The target was an Hfq-related RNA-binding protein from an unclassified Chamaesiphon, and the binder was an antibody Fv.

Target sequence: MSELDVNLPSTRQTQGSIKDKIEVSIKLLTGDVFVGRIVWQDPQCLFFTDTNDRKTLISRRAIAYIQYQ

Starting Fv: VH: EVKLVESGGGLVKPGGSLKLSCAASGFTFSDYWMSWVRQSPEKRLEWVAEVNGKGNKKYYPDTVTGRFTISRDNAKNILYLEMSSLRSEDTAMYYCTREDTDPRGQPFIQYWGQGTLVTVSA VL: DILLTQSPASLSASVGETVTITCRASENVYFFLAWYQQKQGKSPQLLVYNSNKLAEGVPSRFSGSGSDTQFSLKINTLQPEDFGTYYCQHNLRDPPTFGGGTKLEIK

Here is the predicted structure of the unmutated complex.
């Protein structure tokens, strides 16, 4: 599947956080924690920037959870 | 039909103040981020302020931080830009703009007003 | 800040020609690039967002392409109403910046 499913509550939640520039904390299955905001999303990835403008493309499959502020 | 109508521009001396207004209609005003973009006499475009739908998140570039304040009145559907400590380089056409996003969440400017001219001259 | 360099700065073309305008970003902006058209005496209007998506009501003779640092706006079969100034804009992060513009004039 190469397109976002806009009917999913998770897609709508993420779209809202991008639009409102909400700070989030993303925990990966590796245990790593990223604090910053989601800049954009596609079906496989979230593009994330931290407070120091460091950019990370995060695979959705690697995410344990996202905490929204 | 979406409509954005700016007003409040004029001639002001350096160091002066001015408040711009933008009357919005044709959409649910509080659902959208709004912004101001200015165009210099040299035709360069510069974003100068944005505010979220609720009005509690506001962002500015360094060129105007501390001198400009964006605000909105969601009951009246009016966007404002208060400008102080004006300089000659603030001379520009000021456009009221509405930002839209798609499911990927990146904003673009869907609608522009007609603009209001601010001239800062001794 | 991310700098957008447009080329050419000005361009003369005849009705019916096909023209291409470019925008180069100083940093990777992925697909977050928009194009605006400004006709003489008017405010800018959205043509393209997200690099290649046409805005509602924009004729199909306009197309956007490119990604990352290199973007193009192509206008097939120029019409009289296409003359004006074209601006690119990135919106990856604050501040969103604009290119310097490309003025398209009738030959």
């Amino acid at each position: 599947m190469s397109e976002l499913d806009v009917n999913l509550p998770s897609t709508r939640q993420t779209q809202g956080s991008i639009k409102d520039k909400i700070e989030v904390s993303i925990k990966l299955l590796t245990g790593d924690v990223f604090v910053g905001r989601i800049v954009w999303q596609d079906p496989q990835c979230l593009f994330f920037t931290d407070t120091n403008d460091r950019k990370t493309l995060i695979s959705r499959r690697a995410i344990a959870y996202i905490q929204y502020q | 039909e979406v409509k954005l109508v700016e007003s409040g521009g004029g001639l002001v001396k350096p160091g002066g103040s001015l408040k711009l207004s933008c009357a919005a209609s044709g959409f649910t005003f509080s659902d959208y981020w709004m912004s101001w973009v200015r165009q210099s006499p040299e035709k360069r475009l510069e974003w100068v302020a944005e505010v979220n739908g609720k009005g509690n998140k506001k962002y500015y570039p360094d060129t105007v931080t501390g001198r400009f304040t964006i605000s909105r009145d969601n009951a009246k559907n009016i966007l404002y830009l208060e400008m102080s400590s004006l300089r000659s380089e603030d001379t520009a056409m000021y456009y009221c703009t509405r930002e839209d996003t798609d499911p990927r969440g990146q904003p673009f400017i869907q609608y522009w007003g007609q603009g209001t001219l601010v001239t800062v001259s001794a | 800040d991310i700098l957008l360099t447009q080329s050419p700065a000005s361009l003369s073309a005849s009705v019916g020609e096909t023209v291409t305008i470019t925008c180069r970003a100083s940093e990777n902006v992925y697909f977050f690039l928009a194009w605006y058209q400004q006709k003489q005496g008017k405010s800018p209007q959205l043509l393209v967002y997200n690099s290649n998506k046409l805005a509602e009501g924009v004729p199909s003779r306009f197309s956007g392409s490119g990604s990352d640092t290199q973007f193009s706006l192509k206008i097939n079969t120029l019409q009289p109403e296409d003359f004006g100034t074209y601006y690119c804009q990135h919106n990856l992060r604050d501040p969103p910046t604009f290119g310097g513009g490309t003025k398209l004039e009738i030959k």

The site on the target took in helical residues (Gln15, Ile18, Lys19, Asp20), strand residues (Arg37, Val39 to Asp42, Phe47) and loop residues (Glu3, Leu4, Val6, Lys21, Ile22). Numbering here runs sequentially along each chain and follows no antibody scheme.

All structures and effects came from computational prediction, not measurement, and real binding may differ. Each mutant was made from, and compared with, the best design so far, called the parent. Its changes were carried forward only if it became the new parent.

## Mutant 1: heavy-chain 104 and 105

The changes R104K/G105F lay in heavy-chain CDR-H3. Arg104 had formed a backbone-to-backbone hydrogen bond with target Gln41, and Gly105 had grazed target Ile18. For this binder, the pair was predicted to hinder binding severely. No reliable binding geometry emerged. Lysine preserves both charge and backbone, so the bulky ring replacing glycine was the likelier cause, although neither change was isolated.

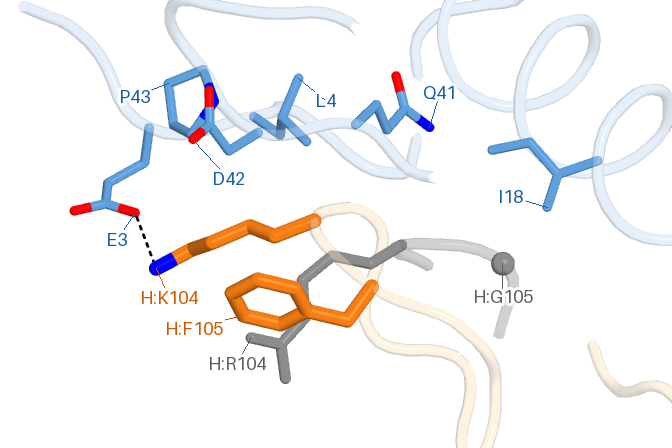
Heavy-chain R104K/G105F near target Leu4, Ile18 and Gln41, with old side chains in gray, new ones in orange and target residues in blue. Each close-up shows one of several predicted models, with close polar atoms joined by dashes; the text goes by what most predictions agree on, which may be fewer bonds.

## Mutant 2: heavy-chain 103

Heavy-chain P103Y replaced a proline that rested against target Val6 and hydrogen-bonded through its backbone to target Gln41. The predicted effect on affinity was detrimental. The complex could not be modelled with confidence. Proline's compact, rigid ring may have shaped the loop for these contacts in a way tyrosine could not.

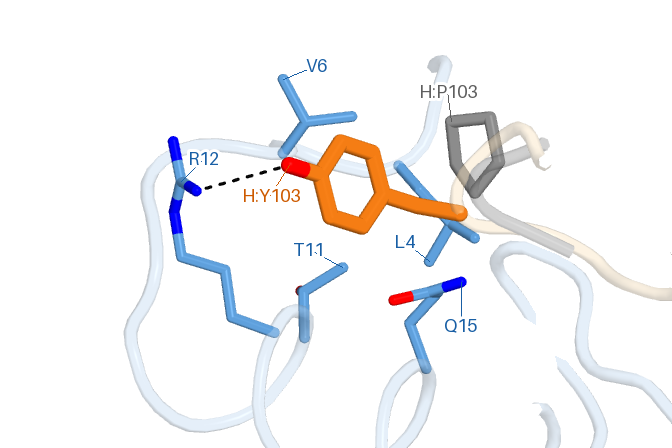
Heavy-chain P103Y with target Leu4, Val6 and Gln15.

## Mutant 3: light-chain 32

Light-chain F32Y added a hydroxyl to a CDR-L1 ring that lay against target Trp40. This mutant was expected to bind far worse. Its placement on the target was uncertain, but the result suggested that the space beside Trp40 poorly accommodated a longer ring system with a polar tip.

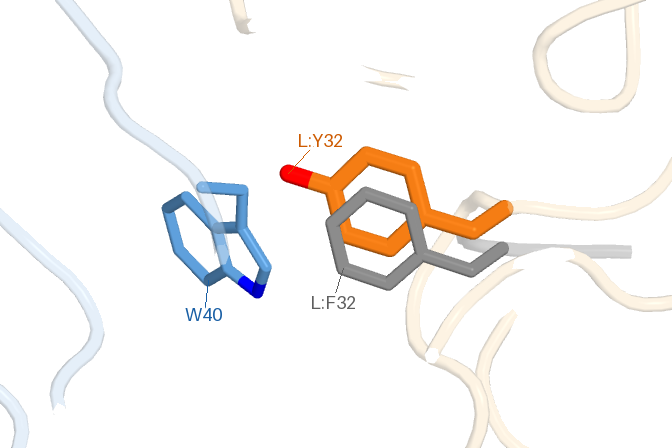
Light-chain F32Y beside target Trp40.

## Mutant 4: heavy-chain 105, light-chain 30

Heavy-chain G105L was combined with light-chain Y30F. The glycine had brushed target Ile18, while the tyrosine had packed against target Trp40 and Phe47. Together the changes were predicted to hinder binding greatly. No dependable complex was obtained. Leucine may have crowded or strained CDR-H3, though a role for the lost hydroxyl could not be excluded.

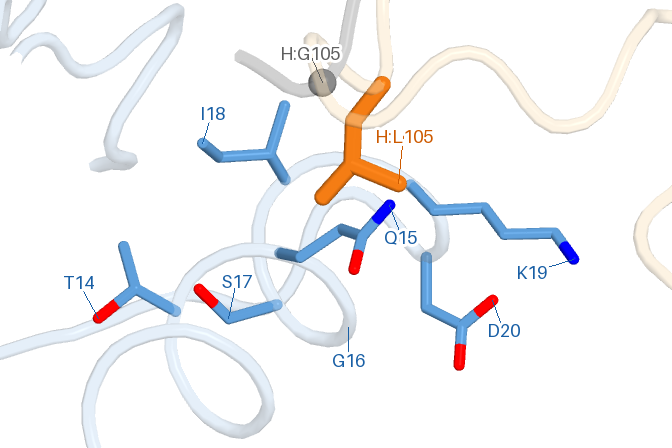
Heavy-chain G105L, laid onto the parent's pose, with target Gln15, Ile18 and Lys19.

## Mutant 5: light-chain 94

Light-chain D94E lengthened the CDR-L3 acid that formed a salt bridge with target Lys21. Essentially no effect on affinity was expected, and the parent was retained. Glutamate made the same bridge, presumably because the flexible lysine could meet a carboxylate at either reach.

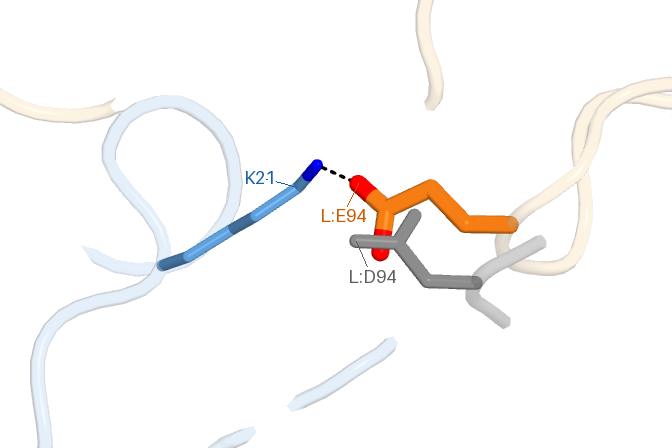
Light-chain D94E beside target Lys21.

## Mutant 6: heavy-chain 50, 59 and 105

Heavy-chain E50S/Y59P/G105S altered the glycine near target Ile18 and two CDR-H2 partners of target Lys21: Glu50, which paired with its charge, and Tyr59, which packed against it. The mutant was computed to bind much more poorly. It had no well-defined pose. Loss of the lysine's partners was a plausible cause, as was backbone strain from adding proline or removing glycine.

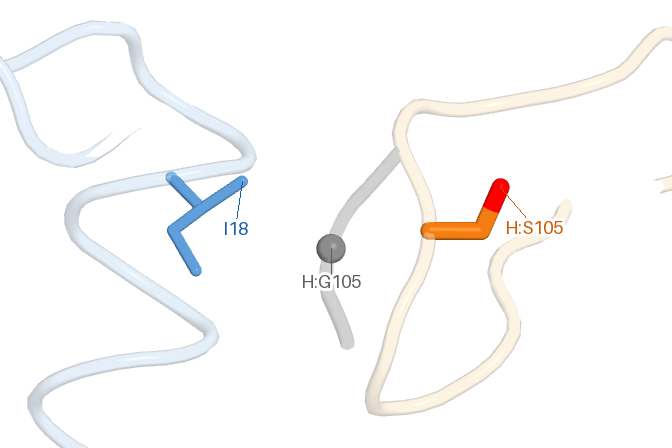
Heavy-chain G105S near target Ile18.

## Mutant 7: light-chain 92

Light-chain L92I exchanged a CDR-L3 leucine, in marginal contact with target Val39, for its isomer. The change was predicted to be binding-neutral and was not kept. Isoleucine only skimmed target Val39 and Trp40, suggesting that the position was too peripheral for the branching to matter.

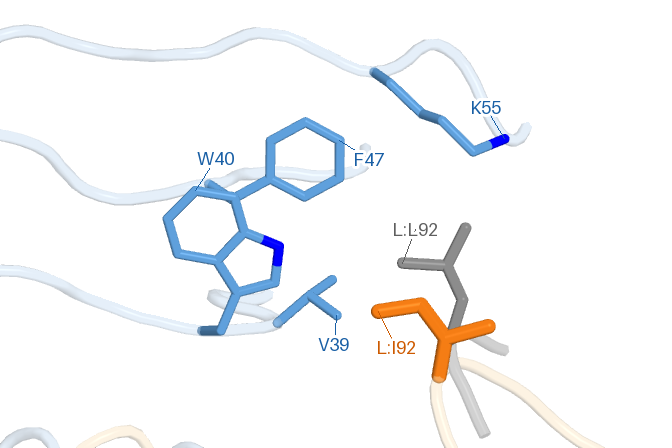
Light-chain L92I with target Val39, Trp40 and Phe47.

## Mutant 8: heavy-chain 33, 102 and 103

Heavy-chain W33R/D102Y/P103Y spanned two loops. Trp33 of CDR-H1 had lain across target Lys19, Asp20 and Lys21, hydrogen-bonding to Asp20 and the Lys19 backbone. The Asp102 backbone had bonded to target Gln15, and Pro103 had met target Val6 and Gln41. The computed effect on affinity was strongly detrimental. No credible arrangement was found. P103Y had been unfavorable alone, and arginine near the target's lysines may have added repulsion.

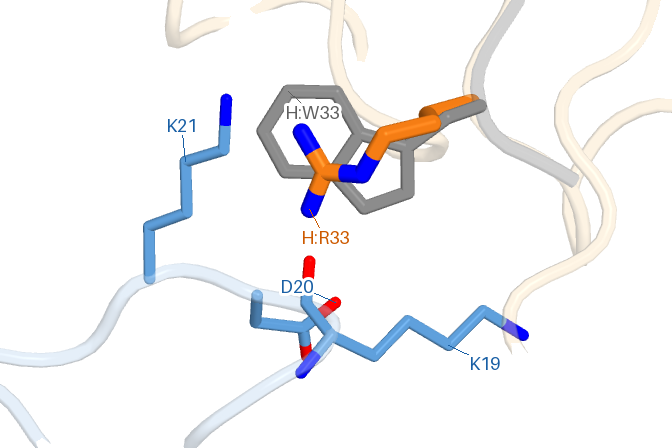
Heavy-chain W33R, laid onto the parent's pose, with target Lys19, Asp20 and Lys21.

## Mutant 9: heavy-chain 102

Heavy-chain D102H changed only the aspartate whose backbone bonded to target Gln15. The interface was predicted to bind far worse. With no trustworthy pose, the contacts offered no explanation. The larger imidazole may have disturbed the loop conformation that presented the backbone to the target.

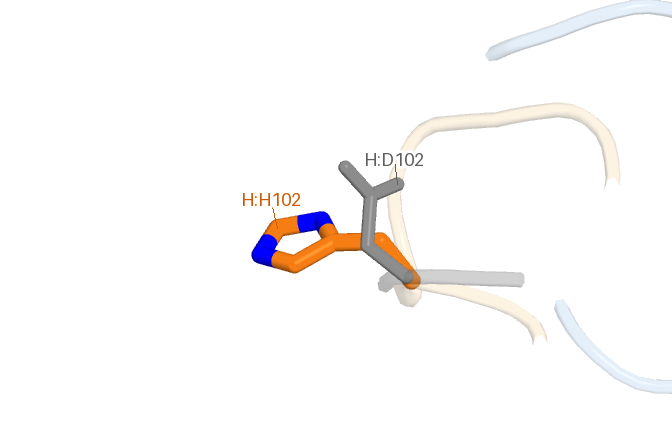
Heavy-chain D102H, with no target residue close enough to be drawn.

## Mutant 10: heavy-chain 57 and 105, light-chain 32

Heavy-chain K57N/G105N accompanied light-chain F32S. Lys57 had hydrogen-bonded to the backbone of target Asp20, Gly105 had bordered target Ile18, and Phe32 had packed against target Trp40. The set was expected to hinder binding sharply. The binding mode was unresolved. Shorter reach at 57, added bulk at 105 and lost nonpolar surface at 32 could each have contributed.

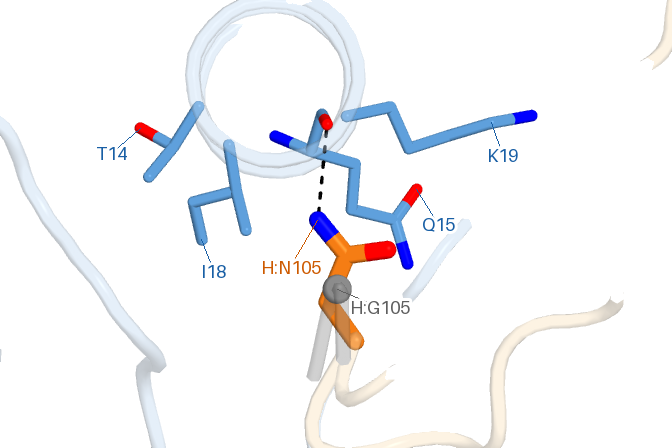
Heavy-chain G105N with target Gln15, Ile18 and Lys19.

## Mutant 11: heavy-chain 33 and 50, light-chain 92

Heavy-chain W33E/E50H was joined by light-chain L92G. Trp33 had covered target Lys19 to Lys21, Glu50 had bridged to target Lys21, and Leu92 had just reached target Val39. The modelled effect on affinity was highly detrimental. The Fv could not be placed reliably. Trading a broad ring for an acid near target Asp20, while removing a salt bridge, probably suited this patch poorly.

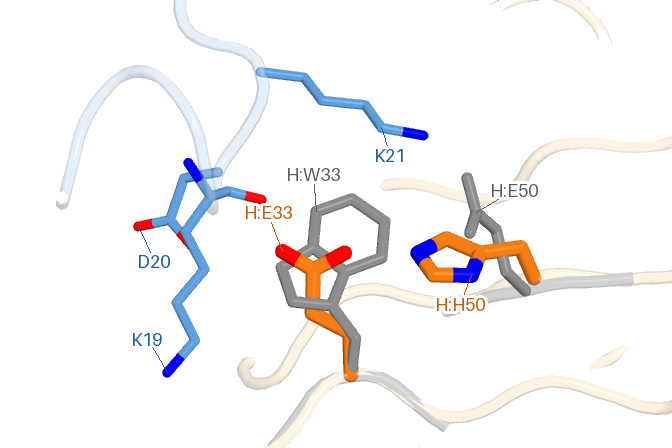
Heavy-chain W33E/E50H, laid onto the parent's pose, with target Lys19, Asp20 and Lys21.

## Mutant 12: heavy-chain 104, light-chain 32

Heavy-chain R104T and light-chain F32M replaced the arginine backbone-bonded to target Gln41 and the ring against target Trp40. This mutant was predicted to bind better and became the parent.

Thr104 kept the backbone bond, which evidently did not require arginine. Met32 packed against both Val39 and Trp40 of the target, although light-chain Tyr30 lost its packing with Trp40. A flexible nonpolar chain may have fitted the strand better than a rigid ring, but the two changes' contributions could not be separated.

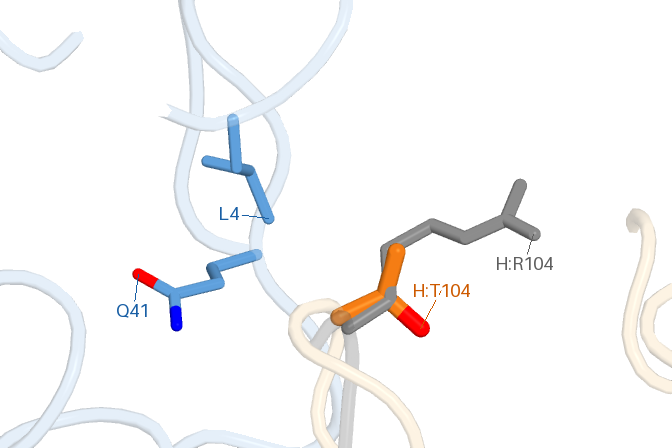
Heavy-chain R104T with target Leu4 and Gln41.

## Mutant 13: heavy-chain 102 and 104, light-chain 94

Heavy-chain D102S/T104N was combined with light-chain D94E. Asp102 and Thr104 had bonded through their backbones to target Gln15 and Gln41, respectively, and Asp94 had paired with target Lys21. The combination was predicted to help binding, and it became the parent.

Those interactions persisted, and Asn104 added packing against target Leu4 and a further hydrogen bond to the Gln41 backbone. Heavy-chain Pro103 traded packing with target Leu4 for Gln15, light-chain Tyr30 regained target Trp40, and heavy-chain Gln106 lost its bond to target Val39 and its packing with Trp40. Since D94E had been neutral earlier, the gain probably arose in CDR-H3, perhaps from the asparagine amide.

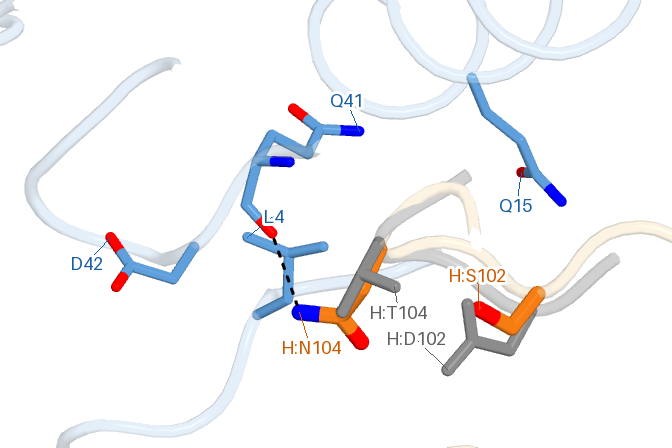
Heavy-chain D102S/T104N with target Leu4, Gln15 and Gln41.

## Mutant 14: heavy-chain 107

Heavy-chain P107Q replaced a CDR-H3 proline that had no persistent contact with the target. The expected effect on affinity was beneficial, and this mutant became the parent. Gln107 made only glancing contact with target Lys21, too little to explain the gain. Releasing the proline's backbone constraint may have let the loop settle more favorably.

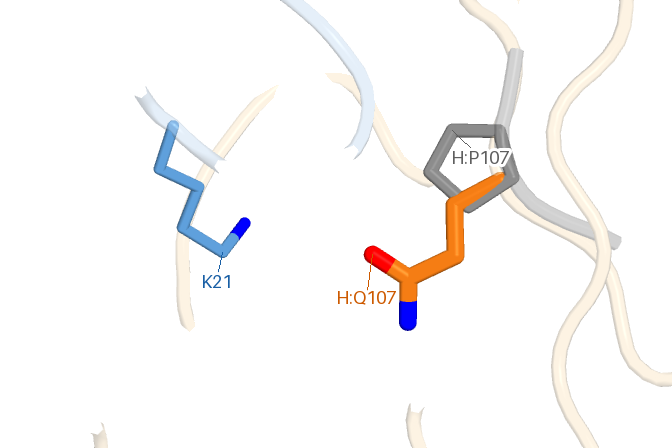
Heavy-chain P107Q near target Lys21.

## Mutant 15: heavy-chain 102, light-chain 31

Heavy-chain S102T was paired with light-chain F31I. In this parent, Ser102 touched target Gln15 only lightly, and Phe31 packed against target Trp40. The resulting interface was computed to bind far worse.

Thr102 still grazed Gln15, but Ile31 had no lasting target contact. Light-chain Lys53 lost its salt bridge to target Glu3, and light-chain Arg93 came near the like charge of target Lys55. The shorter, branched isoleucine apparently could not replace a ring against the tryptophan, though the threonine may also have had a cost.

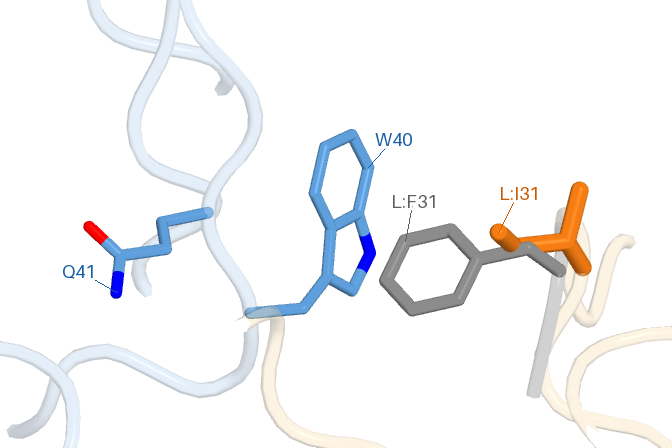
Light-chain F31I with target Trp40 and Gln41.

## Mutant 16: light-chain 31 and 32

Light-chain F31G/M32F changed two residues that both lay against target Trp40. The pair was predicted to hinder binding markedly. Phe32 still met Trp40, but Gly31 made no stable contact. In the heavy chain, Ser102 regained its backbone bond to target Gln15, while Pro103 lost its packing there and Asn104 lost its Leu4 packing and additional Gln41 bond. Removing the ring at 31, restoring one at 32, or both may have shifted the whole Fv.

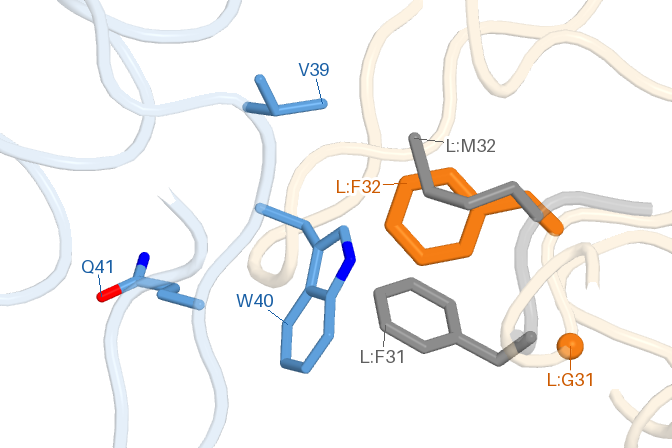
Light-chain F31G/M32F with target Val39, Trp40 and Gln41.

## Mutant 17: heavy-chain 104 and 105

Heavy-chain N104V/G105E replaced the asparagine engaging target Leu4 and Gln41 and the glycine skirting target Ile18 and Val39. The predicted effect on affinity was severely detrimental. No convincing pose remained. Valine's side chain cannot hydrogen-bond, and glutamate would have brought bulk and charge toward nonpolar residues, so either could have been responsible.

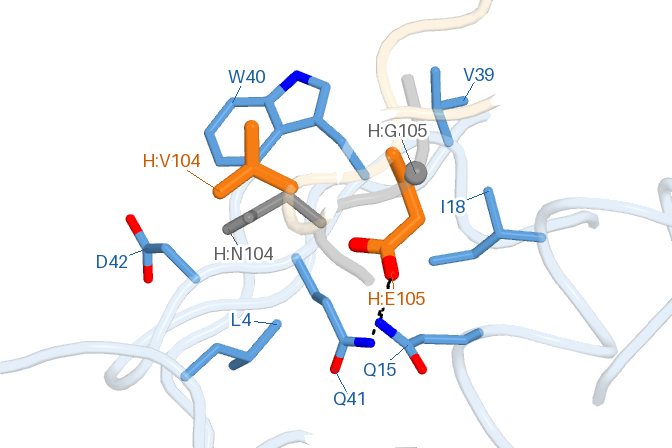
Heavy-chain N104V/G105E with target Leu4, Ile18, Val39 and Gln41.

## Mutant 18: heavy-chain 102

Heavy-chain S102T, now alone, added a methyl group to the serine bordering target Gln15. The mutant was expected to bind worse. Thr102 kept that light contact, but heavy-chain Asn104 lost its packing with target Leu4, and light-chain Arg93 again approached target Lys55. Branching close to the backbone may have distorted the loop. The loss was smaller than in mutant 15, implying that light-chain F31I had done additional harm there.

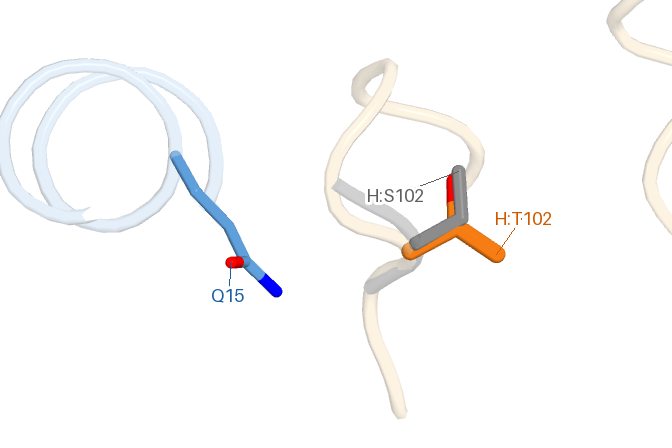
Heavy-chain S102T beside target Gln15.

## The resulting design

The best design was mutant 14, carrying heavy-chain D102S/R104N/P107Q and light-chain F32M/D94E. Its interface was modelled with confidence, and it was predicted to bind far better than the starting Fv.

Final Fv: VH: EVKLVESGGGLVKPGGSLKLSCAASGFTFSDYWMSWVRQSPEKRLEWVAEVNGKGNKKYYPDTVTGRFTISRDNAKNILYLEMSSLRSEDTAMYYCTREDTSPNGQQFIQYWGQGTLVTVSA VL: DILLTQSPASLSASVGETVTITCRASENVYFMLAWYQQKQGKSPQLLVYNSNKLAEGVPSRFSGSGSDTQFSLKINTLQPEDFGTYYCQHNLREPPTFGGGTKLEIK

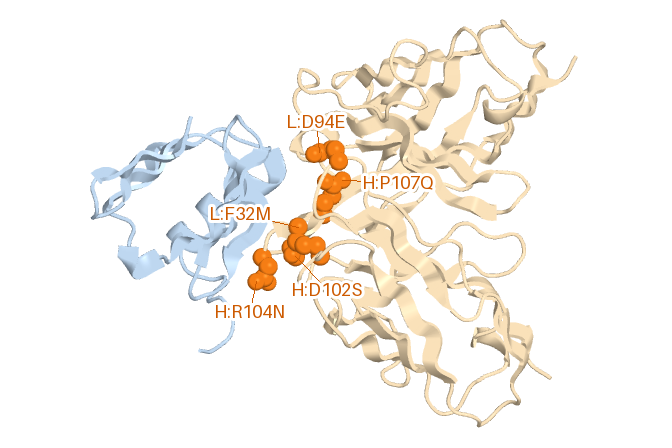
The whole final complex, with the target in pale blue, the binder in pale orange and side chains that differ from the start as orange spheres.

## What the predictions favored

Around target Trp40 and Phe47, the predictions favored aromatic and nonpolar packing from light-chain Tyr30, Phe31 and Met32. Around target Lys19 to Lys21, they favored retaining the heavy-chain rings Trp33 and Tyr59, with hydrogen bonds from Lys57 and the Asp31 backbone, although none of these was tested alone. Complementary charges completed the modelled interface: light-chain Lys53 met target Glu3, and light-chain Glu94, where aspartate had served about equally, met target Lys21 and Arg37.

Toward target Leu4, Val6, Gln15 and Gln41, the preferred heavy-chain CDR-H3 had a small serine at 102, proline at 103, a hydrogen-bonding asparagine at 104 and glycine at 105, with glutamine in place of proline at 107.

The predictions argued against histidine or threonine at heavy-chain 102, tyrosine at heavy-chain 103 or light-chain 32, and loss of the ring at light-chain 31. Every mutant that replaced heavy-chain Gly105 also fared far worse, though always alongside other changes. Residues with little direct contact thus appeared to matter, probably by setting the shape of the loop.